The target is a glutathione transferase from leotiomyceta.

Target sequence: MSSIKLITLHAHSSGPNPWKVVIILEELKLPYTLVHETFSSIKSAPYTDINPNGRVPAIHDPNTGLTLWESGAIIEYLVESYDIEQKISHGLQSPQKWLEKQYLYFQVSGQGPYFGQYTWFARFHHEQLPSAKERYLNEIKRVIGVLNKILEGRNYLVGEKATYADLSFITWALIGQNAVESAGVDLEKEAPNYTGWIKRLLDRPAVKKALEEKEKASSTPTH

Starting minibinder: MPSREAAYDFAELALSGFAGNPSGSEEERQRAAREAAREFKERMGEPEETFYDMLQDVFDAFF

Structure prediction before any mutation:
């Protein structure tokens, strides 16, 4: 489509979930604009009319009229609607689509939320709770270990190319790597398939561009 | 008295500062949070506990 209209992405610089979507938008070379939200704006109208859960990301796609929230659903929607050349998917007619969805759901339910719990207790919680930190650090290690085992003898999660399933892990993976390395784990030794996989994904021009946009969004002056 | 919105804006900026600066140990980051909580109390006239409640709300919304 030579005249695809700008897709609106509602985002914030601090959390990783909107940037999962930016990676997909950049991979598919879709035109988009970022609307930067604040806590107050996402918890009130008009934003809560778009997303009653009061979180980011959400999109509006004027090409289809769809307003949608949940980063996983947004990723599937963008891929199903726009990945005509199957750059980052195996297509709707391939049984491999179910393996792509399997890993996307693993990212959404098992990686993001649990890595987020570690982040809260390690960085922000008002009291030291070593057993809570240990619980969630161990879950980060377990998830990395599962991915490392899956990637034995493979470059990507599904088939022979990167898909939206692989790409969905990137922004939370950077947080998880920081967590385990700060705890003294040498991931290159302990999980070489996993670290090789992340390096391959980070080398993609679209991923570099998305992470540059995140860094630019984080350059807000202090008050 | 500053508004509830201004209090959340403070907590949001504190979150962005911690998240945007990946350097430092976990102890250094936690010390920065405690310093922000003290500044919140002084500027907003609210207890430090309120800062952490608001910080948690902001964190949950963006992470």
């Amino acid at each position: 489509m030579s005249s695809i209209k700008l897709i609106t992405l509602h985002a914030h610089s601090s959390g990783p979930n909107p940037w999962k979507v930016v990676i997909i938008l950049e991979e598919l070379k879709l035109p988009y604009t970022l609307v930067h939200e604040t806590f107050s704006s996402i918890k009130s109208a008009p934003y809560t009319d778009i997303n009653p859960n009061g979180r980011v990301p959400a999109i509006h796609d004027p090409n289809t009229g769809l307003t949608l929230w949940e980063s996983g659903a947004i990723i599937e929607y963008l891929v199903e609607s726009y990945d005509i050349e199957q750059k980052i998917s195996h297509g709707l007619q391939s049984p491999q689509k179910w393996l792509e969805k399997q890993y996307l759901y693993f990212q959404v339910s098992g990686q993001g939320p649990y890595f987020g719990q570690y982040t809260w207790f390690a960085r922000f919680h008002h009291e030291q709770l070593p057993s809570a930190k240990e619980r969630y650090l161990n879950e980060i290690k377990r998830v990395i270990g599962v991915l490392n085992k899956i990637l034995e003898g493979r470059n990507y999660l599904v088939g022979e190319k990167a898909t939206y399933a692989d790409l969905s892990f990137i922004t939370w993976a950077l947080i998880g790597q920081n967590a385990v390395e700060s705890a003294g784990v040498d991931l290159e030794k302990e999980a070489p398939n996993y670290t090789g996989w992340i390096k391959r994904l980070l080398d993609r021009p679209a991923v570099k561009k998305a992470l540059e946009e995140k860094e630019k969004a984080s350059s807000t002056p202090t008050h | 008295m500053p508004s509830r919105e201004a209090a959340y804006d403070f907590a949001e900026l504190a979150l962005s500062g911690f998240a945007g600066n990946p350097s430092g140990s976990e102890e250094e980051r936690q010390r920065a949070a405690r310093e922000a909580a003290r500044e919140f109390k002084e500027r907003m006239g609210e207890p430090e506990e309120t800062f952490y409640d608001m910080l948690q709300d902001v964190f949950d919304a963006f992470f």

All structures and effects on binding here were computed, not measured, and reflect how a structure prediction model judged each interface.

## Variant 1

F62H+F63L gave much lower predicted affinity than the starting design. At the binder's C-terminus, F62 had packed against target H12, T38, F39, I42 and V56, and F63 against S14, G15, P16 and W172. The variant could not be placed reliably, suggesting that these largely nonpolar pockets needed one or both phenyl rings.

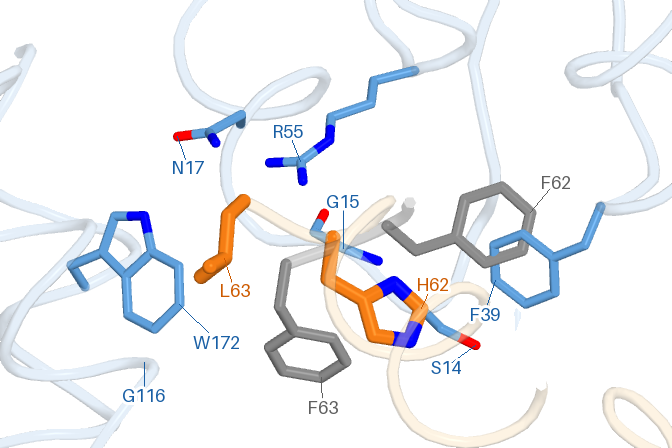
F62H+F63L near target F39 and W172, with old side chains gray, new ones orange and target residues blue. Dashes in these pictures mark polar contacts in a single prediction; the text goes by what most predictions agree on, which may be fewer bonds.

## Variant 2

With E5D+Y8L+F63L, predicted affinity again fell steeply. In helix 1, D5 hydrogen-bonded to target S40, while L8 lay against S40 instead of F39. L63 still reached target W172 but left S14, G15 and P16. The pose shifted and binder E12 and S16 lost hydrogen bonds, perhaps because the smaller leucines seated the binder differently.

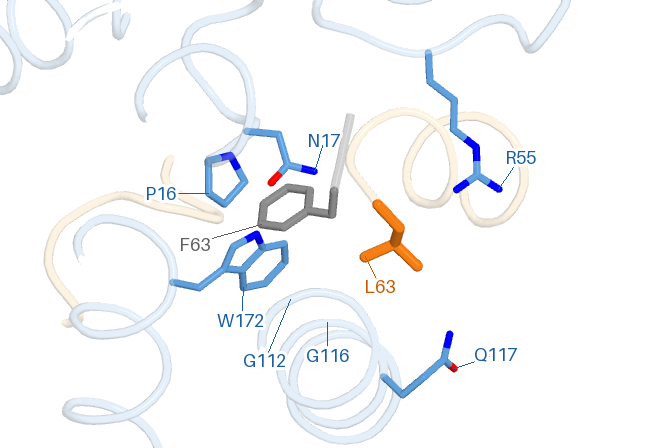
F63L beside target P16, N17, G116 and W172.

## Variant 3

S16T+A33L raised predicted affinity and became the incumbent. T16 in helix 1 kept the serine's hydrogen bond to target S14. In helix 2, A33 had only grazed target R123, whereas L33 packed against H126. The added nonpolar contact was a plausible source of the gain, though neither mutation was tested alone.

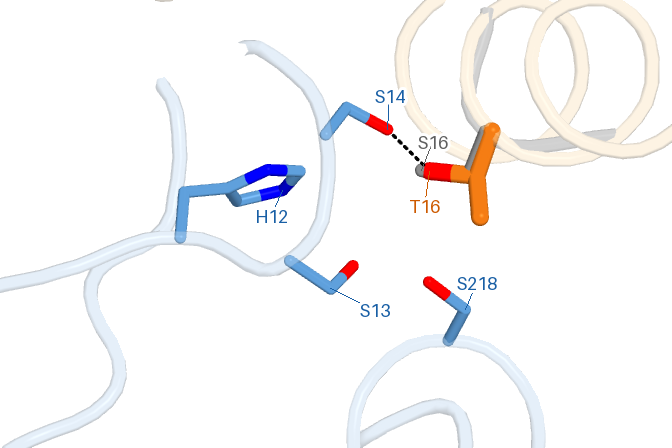
S16T beside target H12, S13 and S14.

## Variant 4

Predicted affinity was far lower for E26S+Y52E. Binder E26 in helix 2 had formed a salt bridge with target K133, and Y52 in helix 3 had rested on H126. No dependable pose emerged, so the contacts could not show whether losing the bridge or swapping a ring for a carboxylate mattered more.

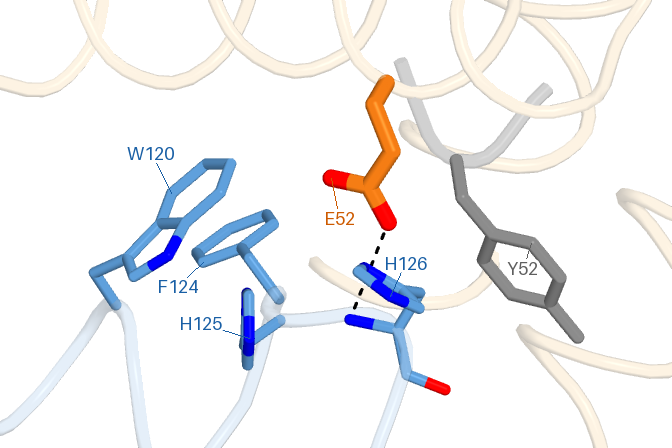
Y52E near target F124, H125 and H126.

## Variant 5

E26R+L55V+F59W lowered predicted affinity. R26 gave up the salt bridge to target K133. In helix 3, V55 packed on target W120, and W59 added G116 to the phenylalanine's contacts with T119, W120 and F124. Binder F18 and F63 lost backbone hydrogen bonds, so the bulkier indole may have disturbed the fit.

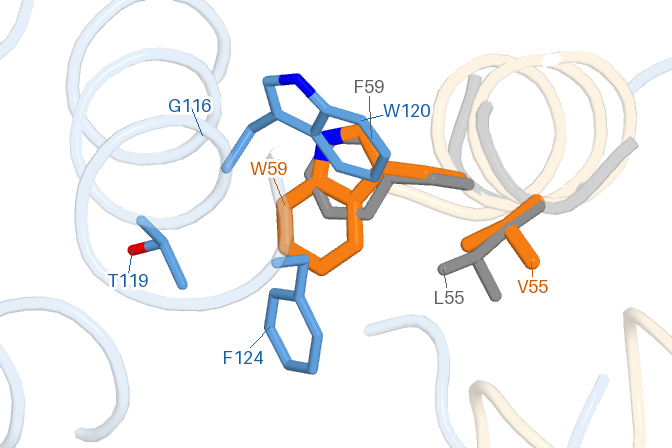
F59W+L55V against target G116, T119, W120 and F124.

## Variant 6

Y8A+E12I brought a large drop in predicted affinity. A8 still touched target F39, but I12 merely brushed H12. Binder E12 had hydrogen-bonded to both target H12 and the F39 backbone. An isoleucine side chain can do neither, which probably loosened helix 1.

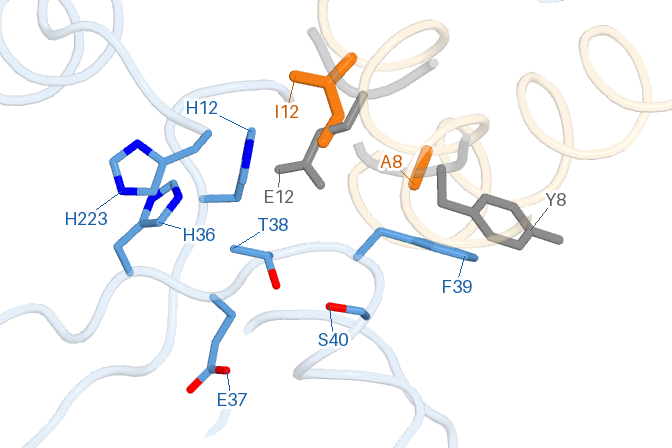
E12I+Y8A near target H12, T38, F39 and S40.

## Variant 7

N21G+L33F came out lower in predicted affinity. N21, in the binder's first loop, had only skimmed target R123, and G21 made no lasting contact. F33 packed on target F124, whereas L33 had met H126. These modest changes did not clearly explain the decline.

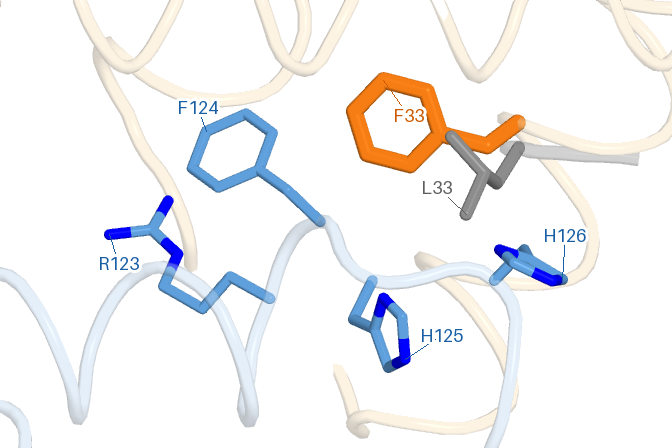
L33F beside target R123, F124, H125 and H126.

## Variant 8

L55I+F59Y left predicted affinity about the same, and the incumbent stayed. I55 packed on target W120, which the leucine had only grazed. Y59 preserved the ring's contacts with target T119, W120 and F124 and hydrogen-bonded to the G116 backbone. The cost of desolvating its hydroxyl may have offset that bond.

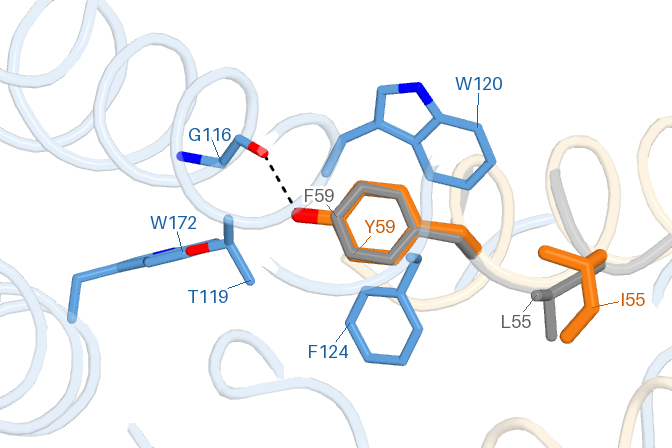
F59Y+L55I against target G116, T119, W120 and F124.

## Variant 9

For E12K+L13M+F63L, predicted affinity was much lower. Binder L13 had no stable target contact to lose, but K12 replaced a hydrogen-bond acceptor with a positive charge, and L63 removed the ring lying against target P16 and W172. Either could explain why no reliable pose was found.

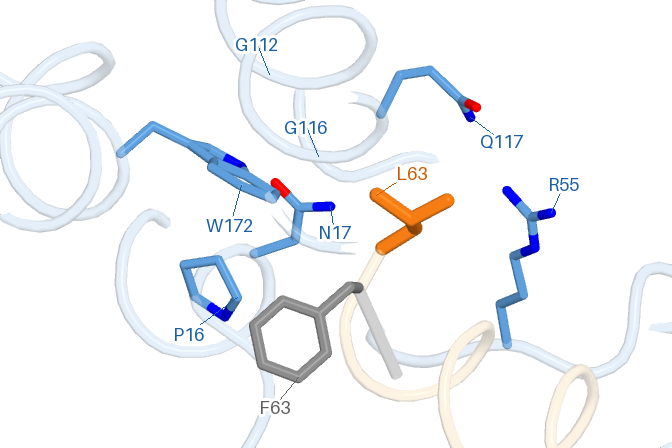
F63L near target P16, N17 and W172.

## Variant 10

G24A+E26A+Q30R made little difference to predicted affinity and was not kept. Neither alanine engaged the target, so the salt bridge to K133 disappeared. R30 packed on target Q128 in place of the glutamine's hydrogen bond to the H125 backbone, and binder R29 settled against R123. The bridge seemed dispensable here, which cast suspicion on Y52E in variant 4.

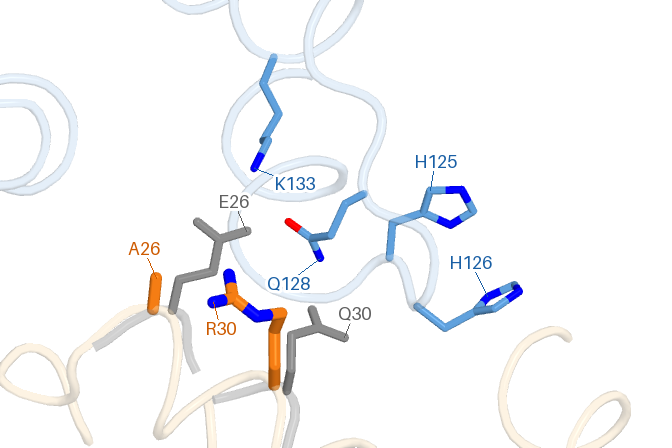
Q30R+E26A near target H125, Q128 and K133.

## Variant 11

Predicted affinity fell sharply with Y8L+F62S. L8 again moved from target F39 to S40. S62 made only glancing contacts where the phenylalanine had filled the pocket around target F39, I42 and V56. Both mutations took a ring away from F39, probably leaving that hydrophobic side chain poorly covered.

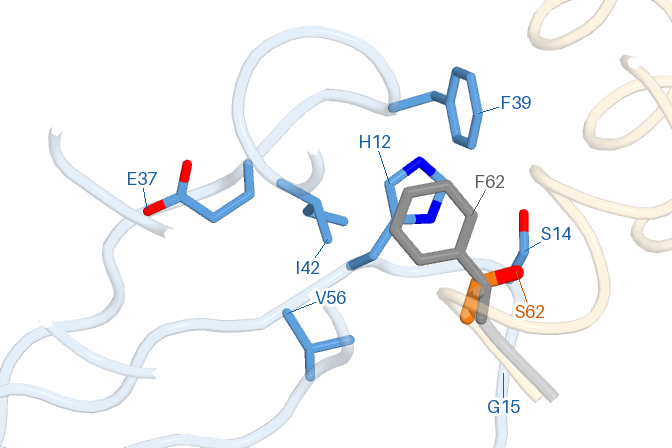
F62S near target H12, F39, I42 and V56.

## Variant 12

F59Q+D60P had far lower predicted affinity. Binder F59 had packed among target T119, W120 and F124, and the D60 backbone had hydrogen-bonded to R55. The model found no convincing pose. A polar amide would suit that aromatic patch poorly, and proline could have distorted the end of helix 3.

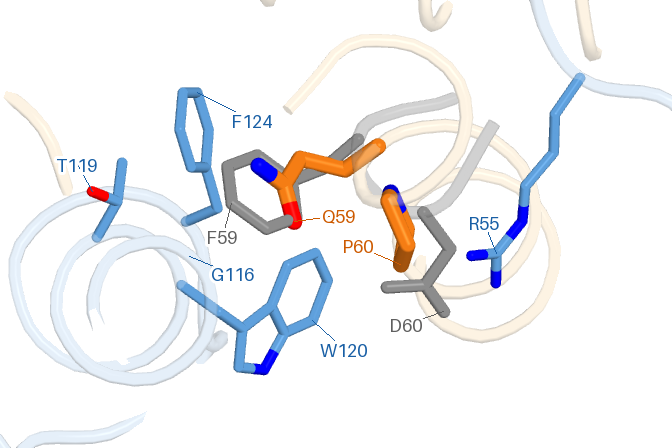
F59Q+D60P near target R55, W120 and F124.

## Variant 13

E5K+Q30R+Y52N left predicted affinity essentially unchanged, so the incumbent stood. K5 still touched target S40, and N52 still met H126, suggesting that position 52 did not require a ring. R30 hydrogen-bonded to target Q128 and the backbones of F121, A122 and H125, but repulsion from nearby K133 may have limited the benefit.

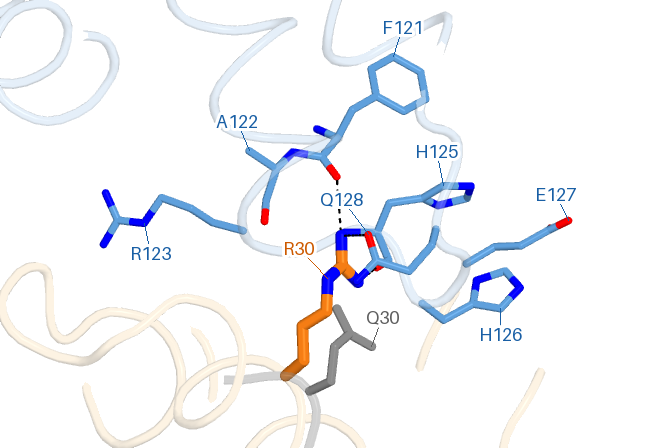
Q30R beside target F121, A122, H125 and Q128.

## Variant 14

D9T+L15W reduced predicted affinity. In helix 1, T9 lost the aspartate's contact with target H223. W15 kept the leucine's contact with target F124, reached F39 and hydrogen-bonded to S14. However, binder E12 lost its hydrogen bonds to target H12 and the F39 backbone, as though the indole had nudged the helix aside.

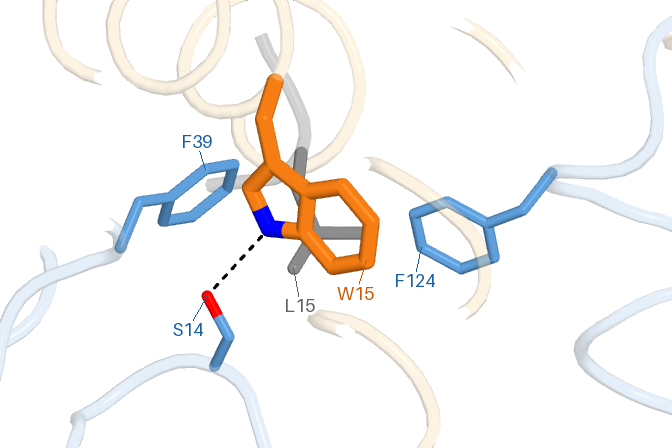
L15W among target S14, F39 and F124.

## Variant 15

L15F+R29T+Q30R gave higher predicted affinity and became the new incumbent. F15 extended the leucine's packing on target F124 to H12 and S14, and unlike tryptophan it left binder E12's hydrogen bonds intact. R29 had sat close to the like-charged target R123, whereas T29 hydrogen-bonded to it. R30 bonded to the target A122 backbone and packed on R123 and Q128. Since earlier Q30R variants had brought no gain, better packing at 15 and relieved repulsion at 29 were the likelier contributors.

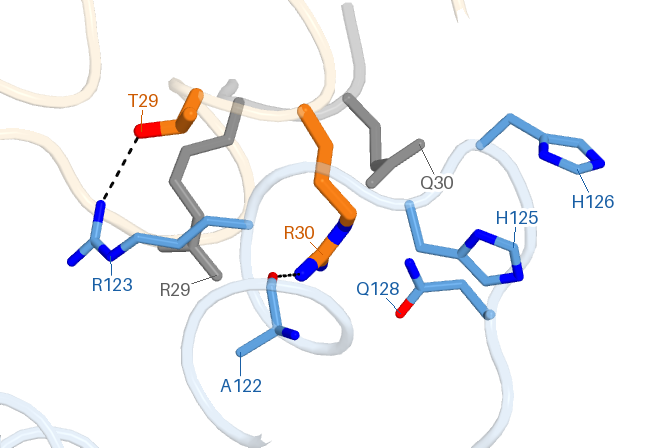
Q30R+R29T beside target A122, R123 and Q128.

## Variant 16

Against that incumbent, D60H+F62W had lower predicted affinity. H60 kept the backbone hydrogen bond to target R55 and also packed against it. W62 retained the phenylalanine's partners and added target S14. Yet binder E12 lost its hydrogen bond to target H12, and F15 its packing there, hinting that the larger ring crowded the pocket.

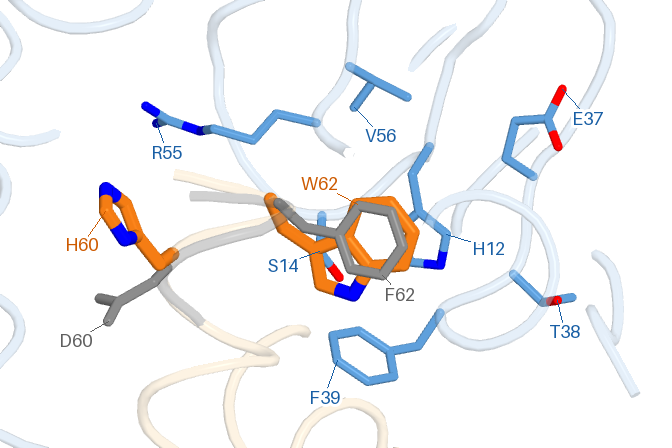
F62W+D60H near target H12, F39, R55 and V56.

## Variant 17

E12M+L55F+F63Q produced much lower predicted affinity. M12 touched target H12 without the glutamate's hydrogen bonds. F63 had packed on target P16, G116, T119, W172 and I175, whereas Q63 reached only W172. F55 added target W120, but binder F15 lost H12 and F124. The losses at 12 and 63 probably outweighed the new packing.

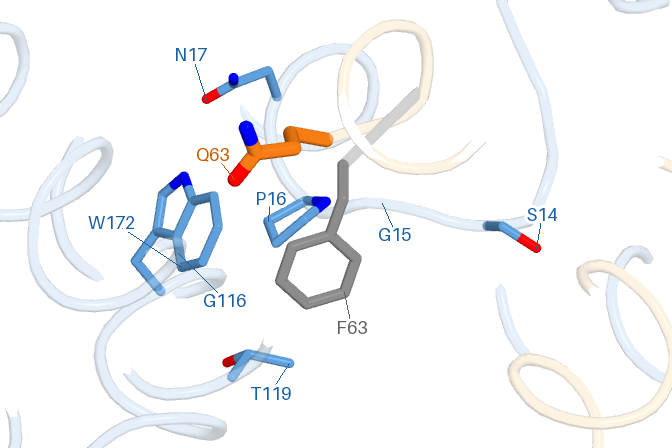
F63Q near target P16, G116, T119 and W172.

## The final design

The best design was variant 15, carrying L15F+S16T+R29T+Q30R+A33L. Its interface was modelled confidently, and its predicted affinity was far higher than at the start.

Final sequence: MPSREAAYDFAELAFTGFAGNPSGSEEETRRALREAAREFKERMGEPEETFYDMLQDVFDAFF

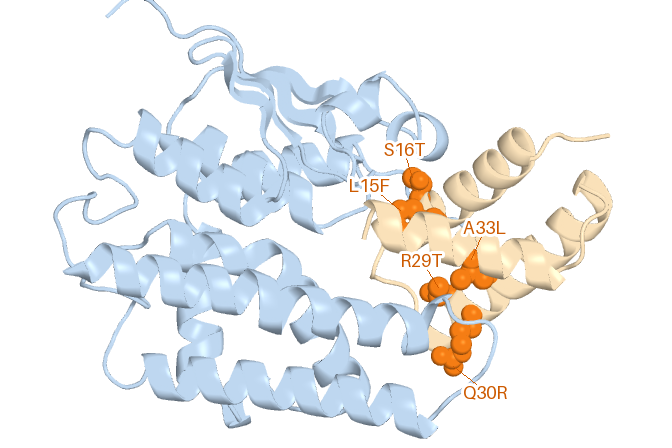
The final complex, with the target pale blue, the binder pale orange and side chains that differ from the start as orange spheres.

## What the target wants

Mutations always came in groups, so preferences at single positions remained inferences. The predictions favored an aromatic core: binder F62 in the pocket around target F39, I42 and V56, F63 against P16 and W172, and phenylalanine or tyrosine at 59 against W120 and F124. In helix 1, they favored Y8 on target F39, E12 hydrogen-bonding to H12 and the F39 backbone, and F15 spanning H12 and F124. In helix 2, they favored a small, neutral polar residue at 29 beside target R123, and leucine at 33. Binder positions 5, 26, 30, 52 and 55 tolerated some substitutions.

The predictions argued against replacing E12, shrinking the rings at 8, 59, 62 or 63, or putting proline at 60. They also disfavored tryptophan at 15, 59 or 62, where every variant gained contacts locally but lost hydrogen bonds elsewhere.